# Designing an antibody Fv against a tail fiber assembly protein

The target is a tail fiber assembly protein from the pseudomallei group.

Target sequence: MITNEQLTFCVQQLYPGTANGQDYWIGHAVDANGNQRAPAAIFRWGRTDLRPPAPSEIGPLWAQYERAFNSMKADRAARNRREALLKAADAAVGRAADAGMDPTPFRKYRQALRDITAQSGYPMSIDWPEEPTI

Starting heavy (HC) and light (LC) variable domains, each numbered sequentially: VH: QVQLVQSGAEVKKPGSSVKVSCKASGYTIKGYPSHWVRQAPGQGLEWIGYILLKLSVTEYNQNFKDKATITADESTNTAYMELSSLRSEDTAFYFCARMRHGFAYWGQGTTVTVSS VL: DIQLTQSPSSLSASVGDRVTMSCKSSQSIYHEVSGGDFLAWYQQKPGKAPKLLIYWASKLQSGVPSRFSGSGSGTDFTLTISSLQPEDIATYYCHQYNRAPTFGGGTKLEIK

This is the structural model for those sequences.
């Protein structure tokens, strides 16, 4: 099922510089749990100077970019998670040092976090380092 | 009209590197994935990877992660593939391609020959 | 990875014959968003780049003679040449682009 973000990206490839919520409005139906139930669609088109894309144009266009878009999203998500984990690890190294404890496990953990981008499965499959226990 | 023109044939010694270029015309490469495909002599086709500058994505076939480096230069509208630590097994035709419906557009191919 | 198995590996036929060749995928290559199977067929002559013949399993690429056709769905696909011409001597590859691109091993077509 195409998502709002994926459909927005496709429209922006046809019409660079346009935005969801400004030039067009994209949404999808949800189920009782709030999960996406139907493919995203354009429910309002605000650019009278542009032709709305036909639904039949979207699939072929998305196919050209799908792999790259999904890889980019996975990379961004991984980097965001790494940033949060590195901040927590930095604090743990500081606490271990202040307590006179050996910080080496947390320093190794930080290096493994920095190195996730070198993993062979990155960004689609990541072996996240386990956080040390104290 | 979309056209992909590759750099000329290369003869290289084992252990060296080679950089193959693919100049695009009729479109701007920043907005489209540039793929690379290999064909060893008498063999089939093997996908190497692609770059898409617009999304800052490079993806490789696992068999080529330690062999190939794919880059692109927006200012010259040219994609590149560099092969490192060349061995005789790297002797092949190398093609760049652009996907639309499958690979609709191909470069003419570049022969890389690795011999002592 | 999705494996593509082409058969036969080589094929000999006479001018005017109806020729068929098979491509089987290890799993479905149906692309939900496009509503079709992401399978392509290529013709390749020695020393040349592959030429796209068929995309979406059955759609004829612009400029390709109408004697070429593709069929099948799910995991089983066929390329057909309705009346073989001398210029059709080539190797034919199938290719899936639903996931990381993979190619079949090829079918070498020769004229008797």

All structures and effects on binding described here are computed predictions, not laboratory measurements.

## Design 1: HC P33F/LC S34A

Within the binder, the HC P33F/LC S34A change increases predicted affinity for the target. In CDR-H1, proline touches only target Y65, whereas the broader phenylalanine ring lies against Q64, Y65 and A68 on a target helix. In CDR-L1, alanine gives up serine's hydrogen bond to the target G59 backbone and only grazes the surface.

Elsewhere, LC H31 gains packing against target A63, HC Y50 and K54 lose hydrogen bonds to target A68 and Q13, respectively, and HC L52 leaves target A68. The added packing plausibly outweighs these losses, although neither change is tested alone. This design becomes the parent sequence.

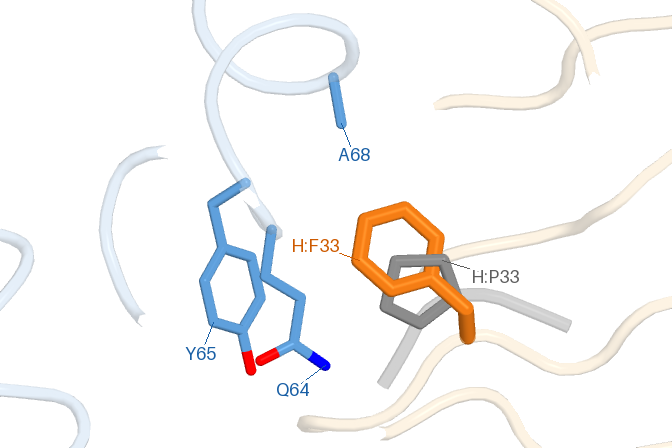
HC P33F beside target Q64, Y65 and A68, with the old side chain gray, the new one orange and target residues blue. These views use one predicted model apiece and draw its polar contacts as dashes; some don't hold up in repeat predictions, and the text doesn't count them.

## Design 2: HC F33L/HC L55T

Carrying HC F33L/HC L55T, the binder forms a far weaker predicted interaction than the parent sequence does. No reliable binding arrangement emerges, so explanations rest on the earlier contacts. HC L55 in CDR-H2 sits against a hydrophobic patch of target F9, A68, F69 and M72, which small, polar threonine probably covers poorly. Leucine at HC 33 also removes the ring beside target Y65. Both changes are discarded.

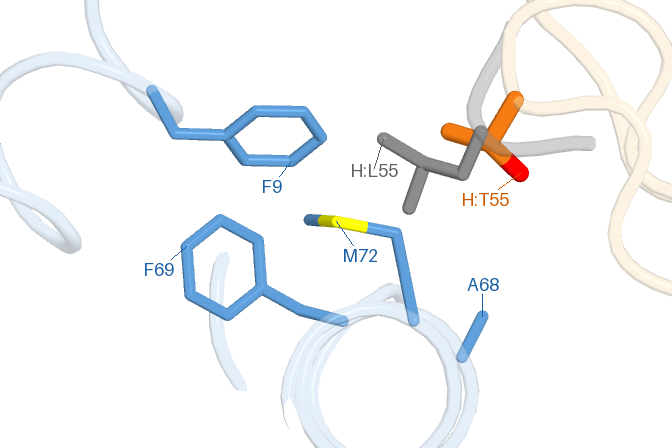
HC L55T overlaid on the parent pose, with target F9, A68, F69 and M72.

## Design 3: LC W56E/LC A100Y

The binder with LC W56E/LC A100Y is predicted to fall far short of the parent sequence, and its placement is uncertain. In CDR-L2, glutamate puts a charge where tryptophan rests against target P60. In CDR-L3, tyrosine adds bulk where alanine just brushes target R67. Lost packing or crowding could be responsible, and the parent sequence stands.

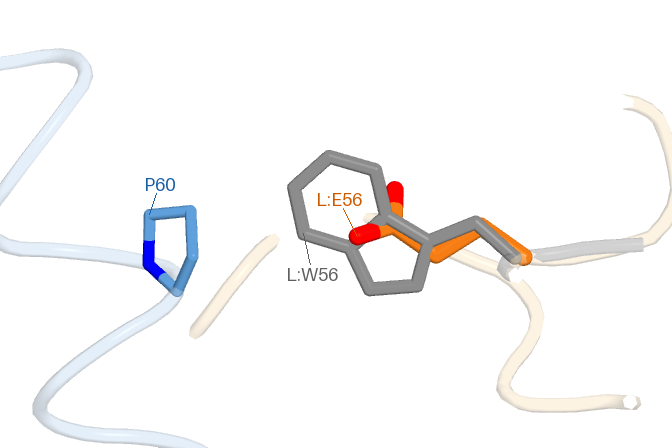
LC W56E overlaid on the parent pose, with target P60.

## Design 4: HC L55K/LC A34L

The HC L55K/LC A34L change sharply decreases predicted affinity, leaving no dependable model of the complex. Lysine would bring charge to the hydrophobic patch around target F9 and F69, while leucine may not fit where alanine skims target G59, P60 and A63. Neither is kept.

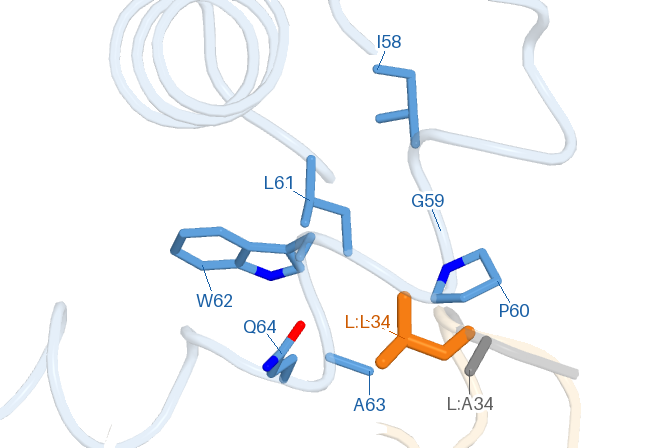
LC A34L overlaid on the parent pose, with target I58 through Q64.

## Design 5: HC L55G/HC R100F

Carrying HC L55G/HC R100F, the binder is expected to interact much more weakly than the parent sequence, which is retained. The new contacts cannot be assigned. Glycine removes the side chain covering the target's F9 patch and loosens the backbone, both plausible costs. HC R100 in CDR-H3 only grazes target Q64, so phenylalanine's part is unclear.

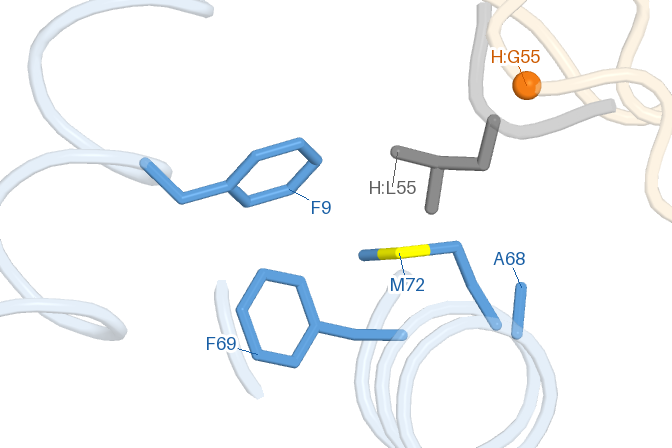
HC L55G overlaid on the parent pose, with target F9, A68, F69 and M72.

## Design 6: HC Y50F/HC L55I

The binder with HC Y50F/HC L55I greatly underperforms the parent sequence in predicted binding and finds no convincing placement. Both CDR-H2 changes are conservative: one removes a hydroxyl from a residue that scarcely reaches target A68, and the other moves a side-chain branch beside the hydrophobic patch. The contacts do not explain so large a loss, and both changes are dropped.

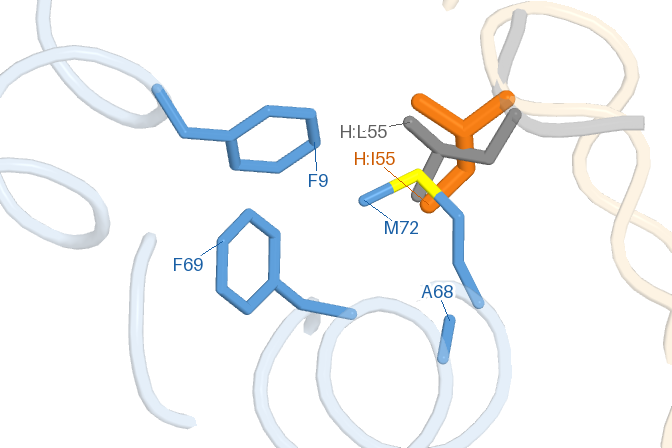
HC L55I with target F9, A68, F69 and M72.

## Design 7: HC F33Y/LC F38L

Within the binder, HC F33Y/LC F38L greatly decreases computed affinity and leaves the complex poorly defined. Tyrosine adds a hydroxyl that may be hard to accommodate against target Q64, Y65 and A68. In CDR-L1, leucine may not reach target A63 as phenylalanine does. The parent sequence is unchanged.

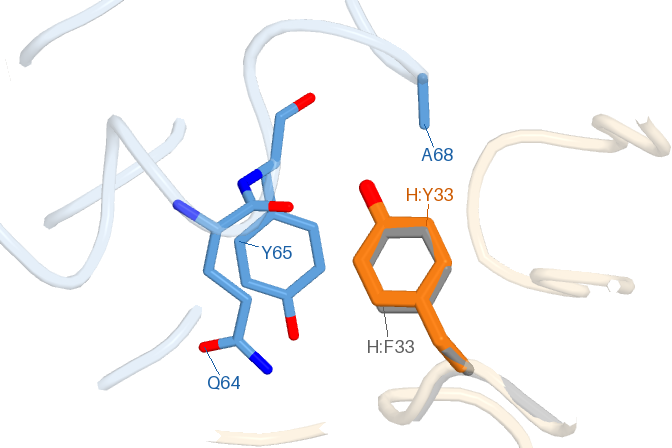
HC F33Y overlaid on the parent pose, with target Q64, Y65 and A68.

## Design 8: HC H101N/LC H31Y

Carrying HC H101N/LC H31Y, the binder forms a stronger predicted interaction than the parent sequence does. HC H101 in CDR-H3 has no consistent target contact, but asparagine hydrogen-bonds to target Q64 through both its backbone and its side-chain amide. In CDR-L1, tyrosine preserves histidine's packing against target A63 and hydrogen bond to target E66.

HC R100 also gains packing against target L61 and a hydrogen bond to target Y65, while LC V33 loses touch with target W62. Closer engagement of CDR-H3 may explain the gain, though either change could contribute. Both enter the parent sequence.

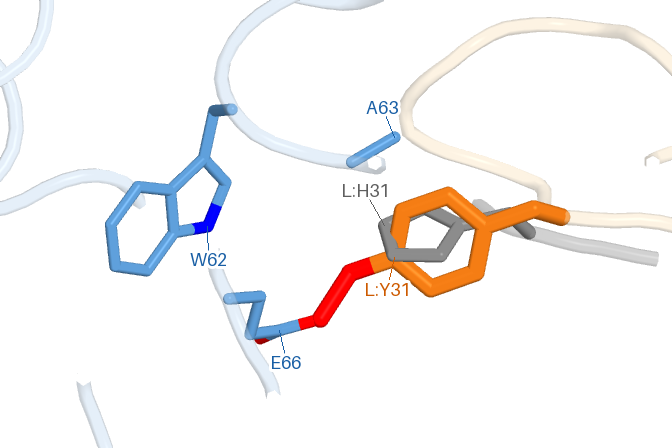
LC H31Y with target W62, A63 and E66.

## Design 9: HC F33W/LC V33Q

The binder with HC F33W/LC V33Q is predicted to bind far less well than the parent sequence, with no clear orientation. Tryptophan may be too large for phenylalanine's place beside target Y65, and glutamine puts a longer, polar side chain where CDR-L1 meets target G59. Neither is carried forward.

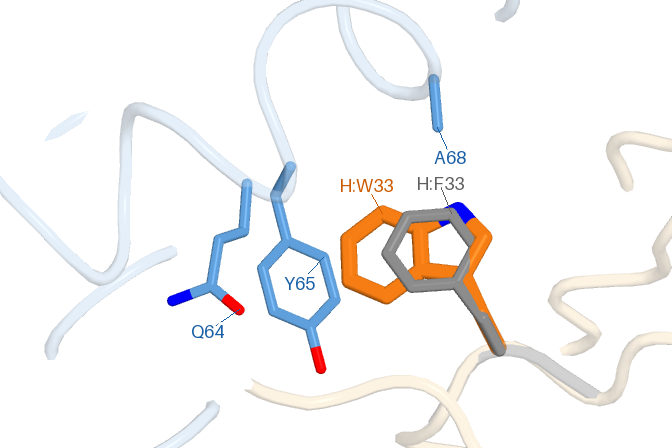
HC F33W overlaid on the parent pose, with target Q64, Y65 and A68.

## Design 10: HC F33P/LC A34S

The HC F33P/LC A34S change steeply lowers predicted affinity and yields no trustworthy complex. It reverses design 1, removing the ring that spans target Q64, Y65 and A68. Restoring the hydroxyl near target G59 apparently cannot compensate, even with the changes from design 8 present. The parent sequence stays.

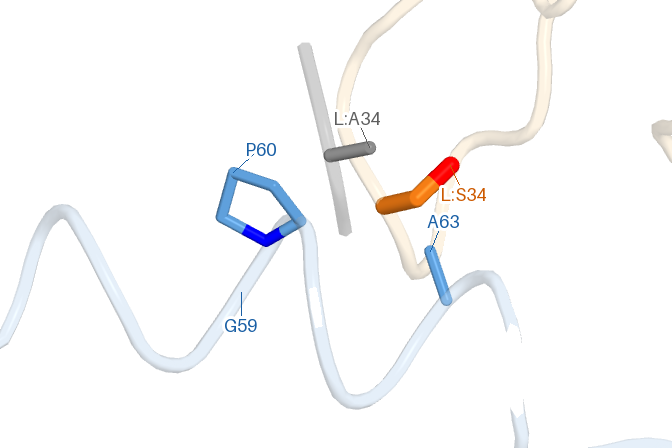
LC A34S overlaid on the parent pose, with target G59, P60 and A63.

## Design 11: HC E59G/LC F38D

Carrying HC E59G/LC F38D, the binder has a much weaker modelled interaction than the parent sequence and cannot be placed reliably. Glycine eliminates the CDR-H2 salt bridge to target R67, while aspartate substitutes a charge for the ring lying against target A63 and Q64. Either loss could matter, and both changes are rejected.

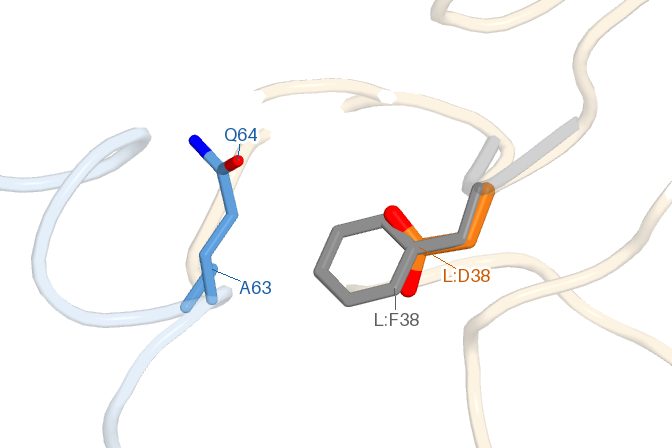
LC F38D overlaid on the parent pose, with target A63 and Q64.

## Design 12: HC V57N/HC N101S

The binder with HC V57N/HC N101S trails the parent sequence badly in predicted binding, and its contacts are unresolved. HC V57 in CDR-H2 nestles against target A68, S71 and M72, a mostly nonpolar surface that probably suits asparagine less well. Serine may be too short to reproduce the side-chain hydrogen bond to target Q64. Neither is adopted.

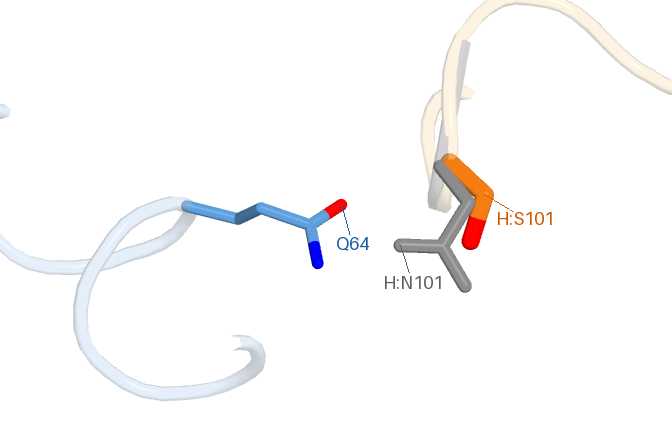
HC N101S overlaid on the parent pose, with target Q64.

## Design 13: HC G31S/LC Y31E

Within the binder, HC G31S/LC Y31E greatly reduces expected affinity, and no credible arrangement results. HC G31 in CDR-H1 hydrogen-bonds to target Y65 through its backbone, whose geometry serine could disturb. Glutamate removes the ring against target A63 and may repel target E66. The parent sequence is kept.

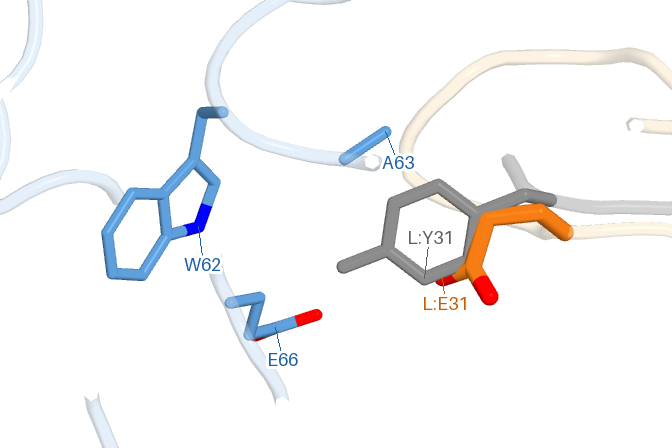
LC Y31E overlaid on the parent pose, with target W62, A63 and E66.

## Design 14: HC L55I/HC E59D

Carrying HC L55I/HC E59D, the binder forms a weaker predicted interaction than the parent sequence does. Isoleucine retains leucine's contacts with target F9, A68, F69 and M72. Aspartate, one methylene shorter than glutamate, loses the salt bridge to target R67.

That arginine instead gains packing from LC Y31 and a backbone hydrogen bond from LC N98, while LC V33 shifts from target G59 to A63. The missing salt bridge is the likeliest cause, although isoleucine, also present in design 6, may contribute. Both changes are set aside.

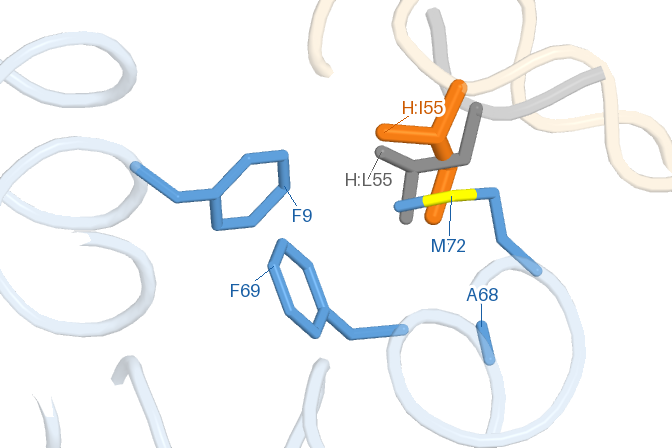
HC L55I with target F9, A68, F69 and M72.

## Design 15: HC V57N/LC A34L

The binder with HC V57N/LC A34L is predicted to underperform the parent sequence by a wide margin, without a well-defined complex. Asparagine again brings polarity near target M72, and leucine may crowd target G59 and P60. Each has appeared in another large loss, but neither is isolated. The parent sequence remains.

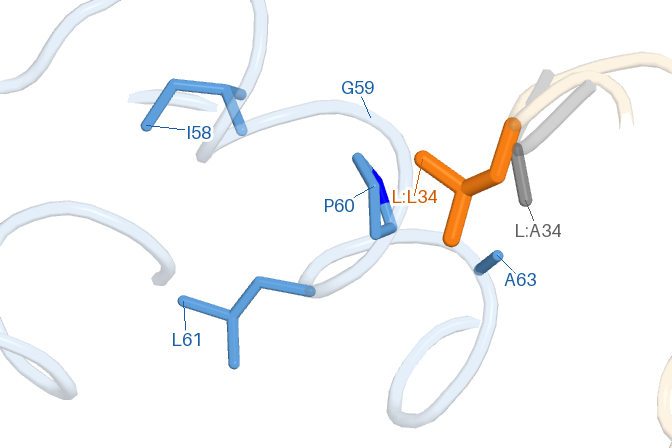
LC A34L overlaid on the parent pose, with target I58, G59, P60, L61 and A63.

## Design 16: LC V33Y/LC F38M

The LC V33Y/LC F38M change increases predicted affinity for the target. Where valine meets only target G59, tyrosine spreads across target I2, I58, G59 and W62. Flexible, nonpolar methionine keeps phenylalanine's contacts with target A63 and Q64. LC A34 also settles against target G59, and LC W56 against target A63. Broader hydrophobic coverage probably underlies the pair's gain, and both changes are kept.

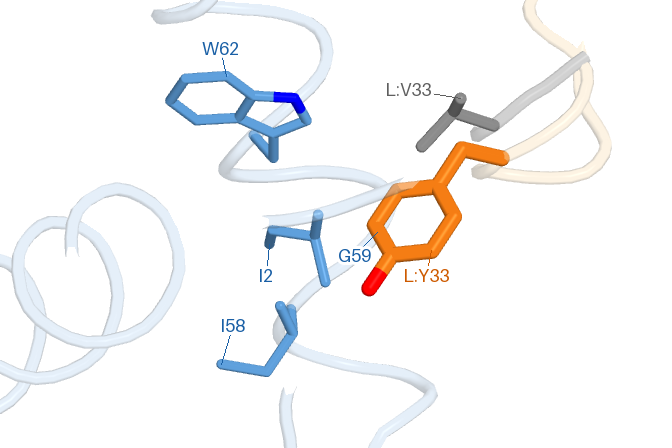
LC V33Y with target I2, I58, G59 and W62.

## What the target wants from a binder

Design 16 is the best overall, combining HC P33F/H101N with LC H31Y/V33Y/S34A/F38M. Its predicted binding is far better than that of the starting design, and its interface is modelled with moderate confidence.

Final sequence: VH: QVQLVQSGAEVKKPGSSVKVSCKASGYTIKGYFSHWVRQAPGQGLEWIGYILLKLSVTEYNQNFKDKATITADESTNTAYMELSSLRSEDTAFYFCARMRNGFAYWGQGTTVTVSS VL: DIQLTQSPSSLSASVGDRVTMSCKSSQSIYYEYAGGDMLAWYQQKPGKAPKLLIYWASKLQSGVPSRFSGSGSGTDFTLTISSLQPEDIATYYCHQYNRAPTFGGGTKLEIK

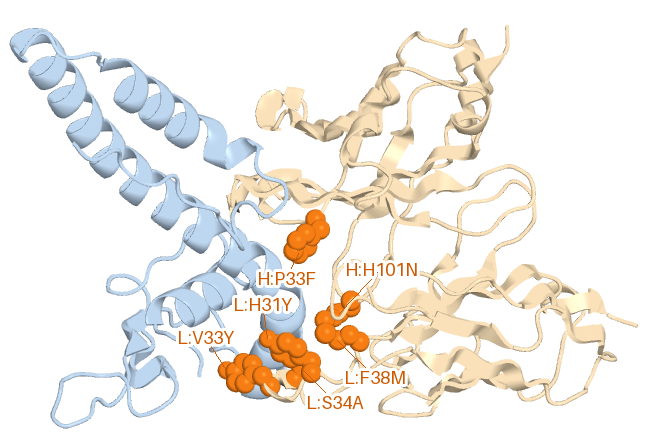
The final complex, with the target pale blue, the binder pale orange and side chains that differ from the start as orange spheres.

The predictions favor close nonpolar packing along the target's helical stretch from I58 to M72. On the heavy chain, this means phenylalanine at HC 33 against target Y65, with leucine at HC 55 and valine at HC 57 around target A68 and M72. On the light chain, they favor aromatic rings at LC 31, 33 and 56, a small alanine at LC 34, and methionine or phenylalanine at LC 38.

The favored polar contacts join HC E59 to target R67, HC N101 to target Q64, HC R100 and the HC G31 backbone to target Y65, and LC Y31 to target E66.

Because the changes come in pairs, preferences at single positions remain inferences. With that limit, the predictions argue against polar or charged residues at HC 55 and 57, acidic residues at LC 31, 38 and 56, extra bulk at LC 34, rings larger than phenylalanine's at HC 33, and shorter side chains at HC 59 and 101.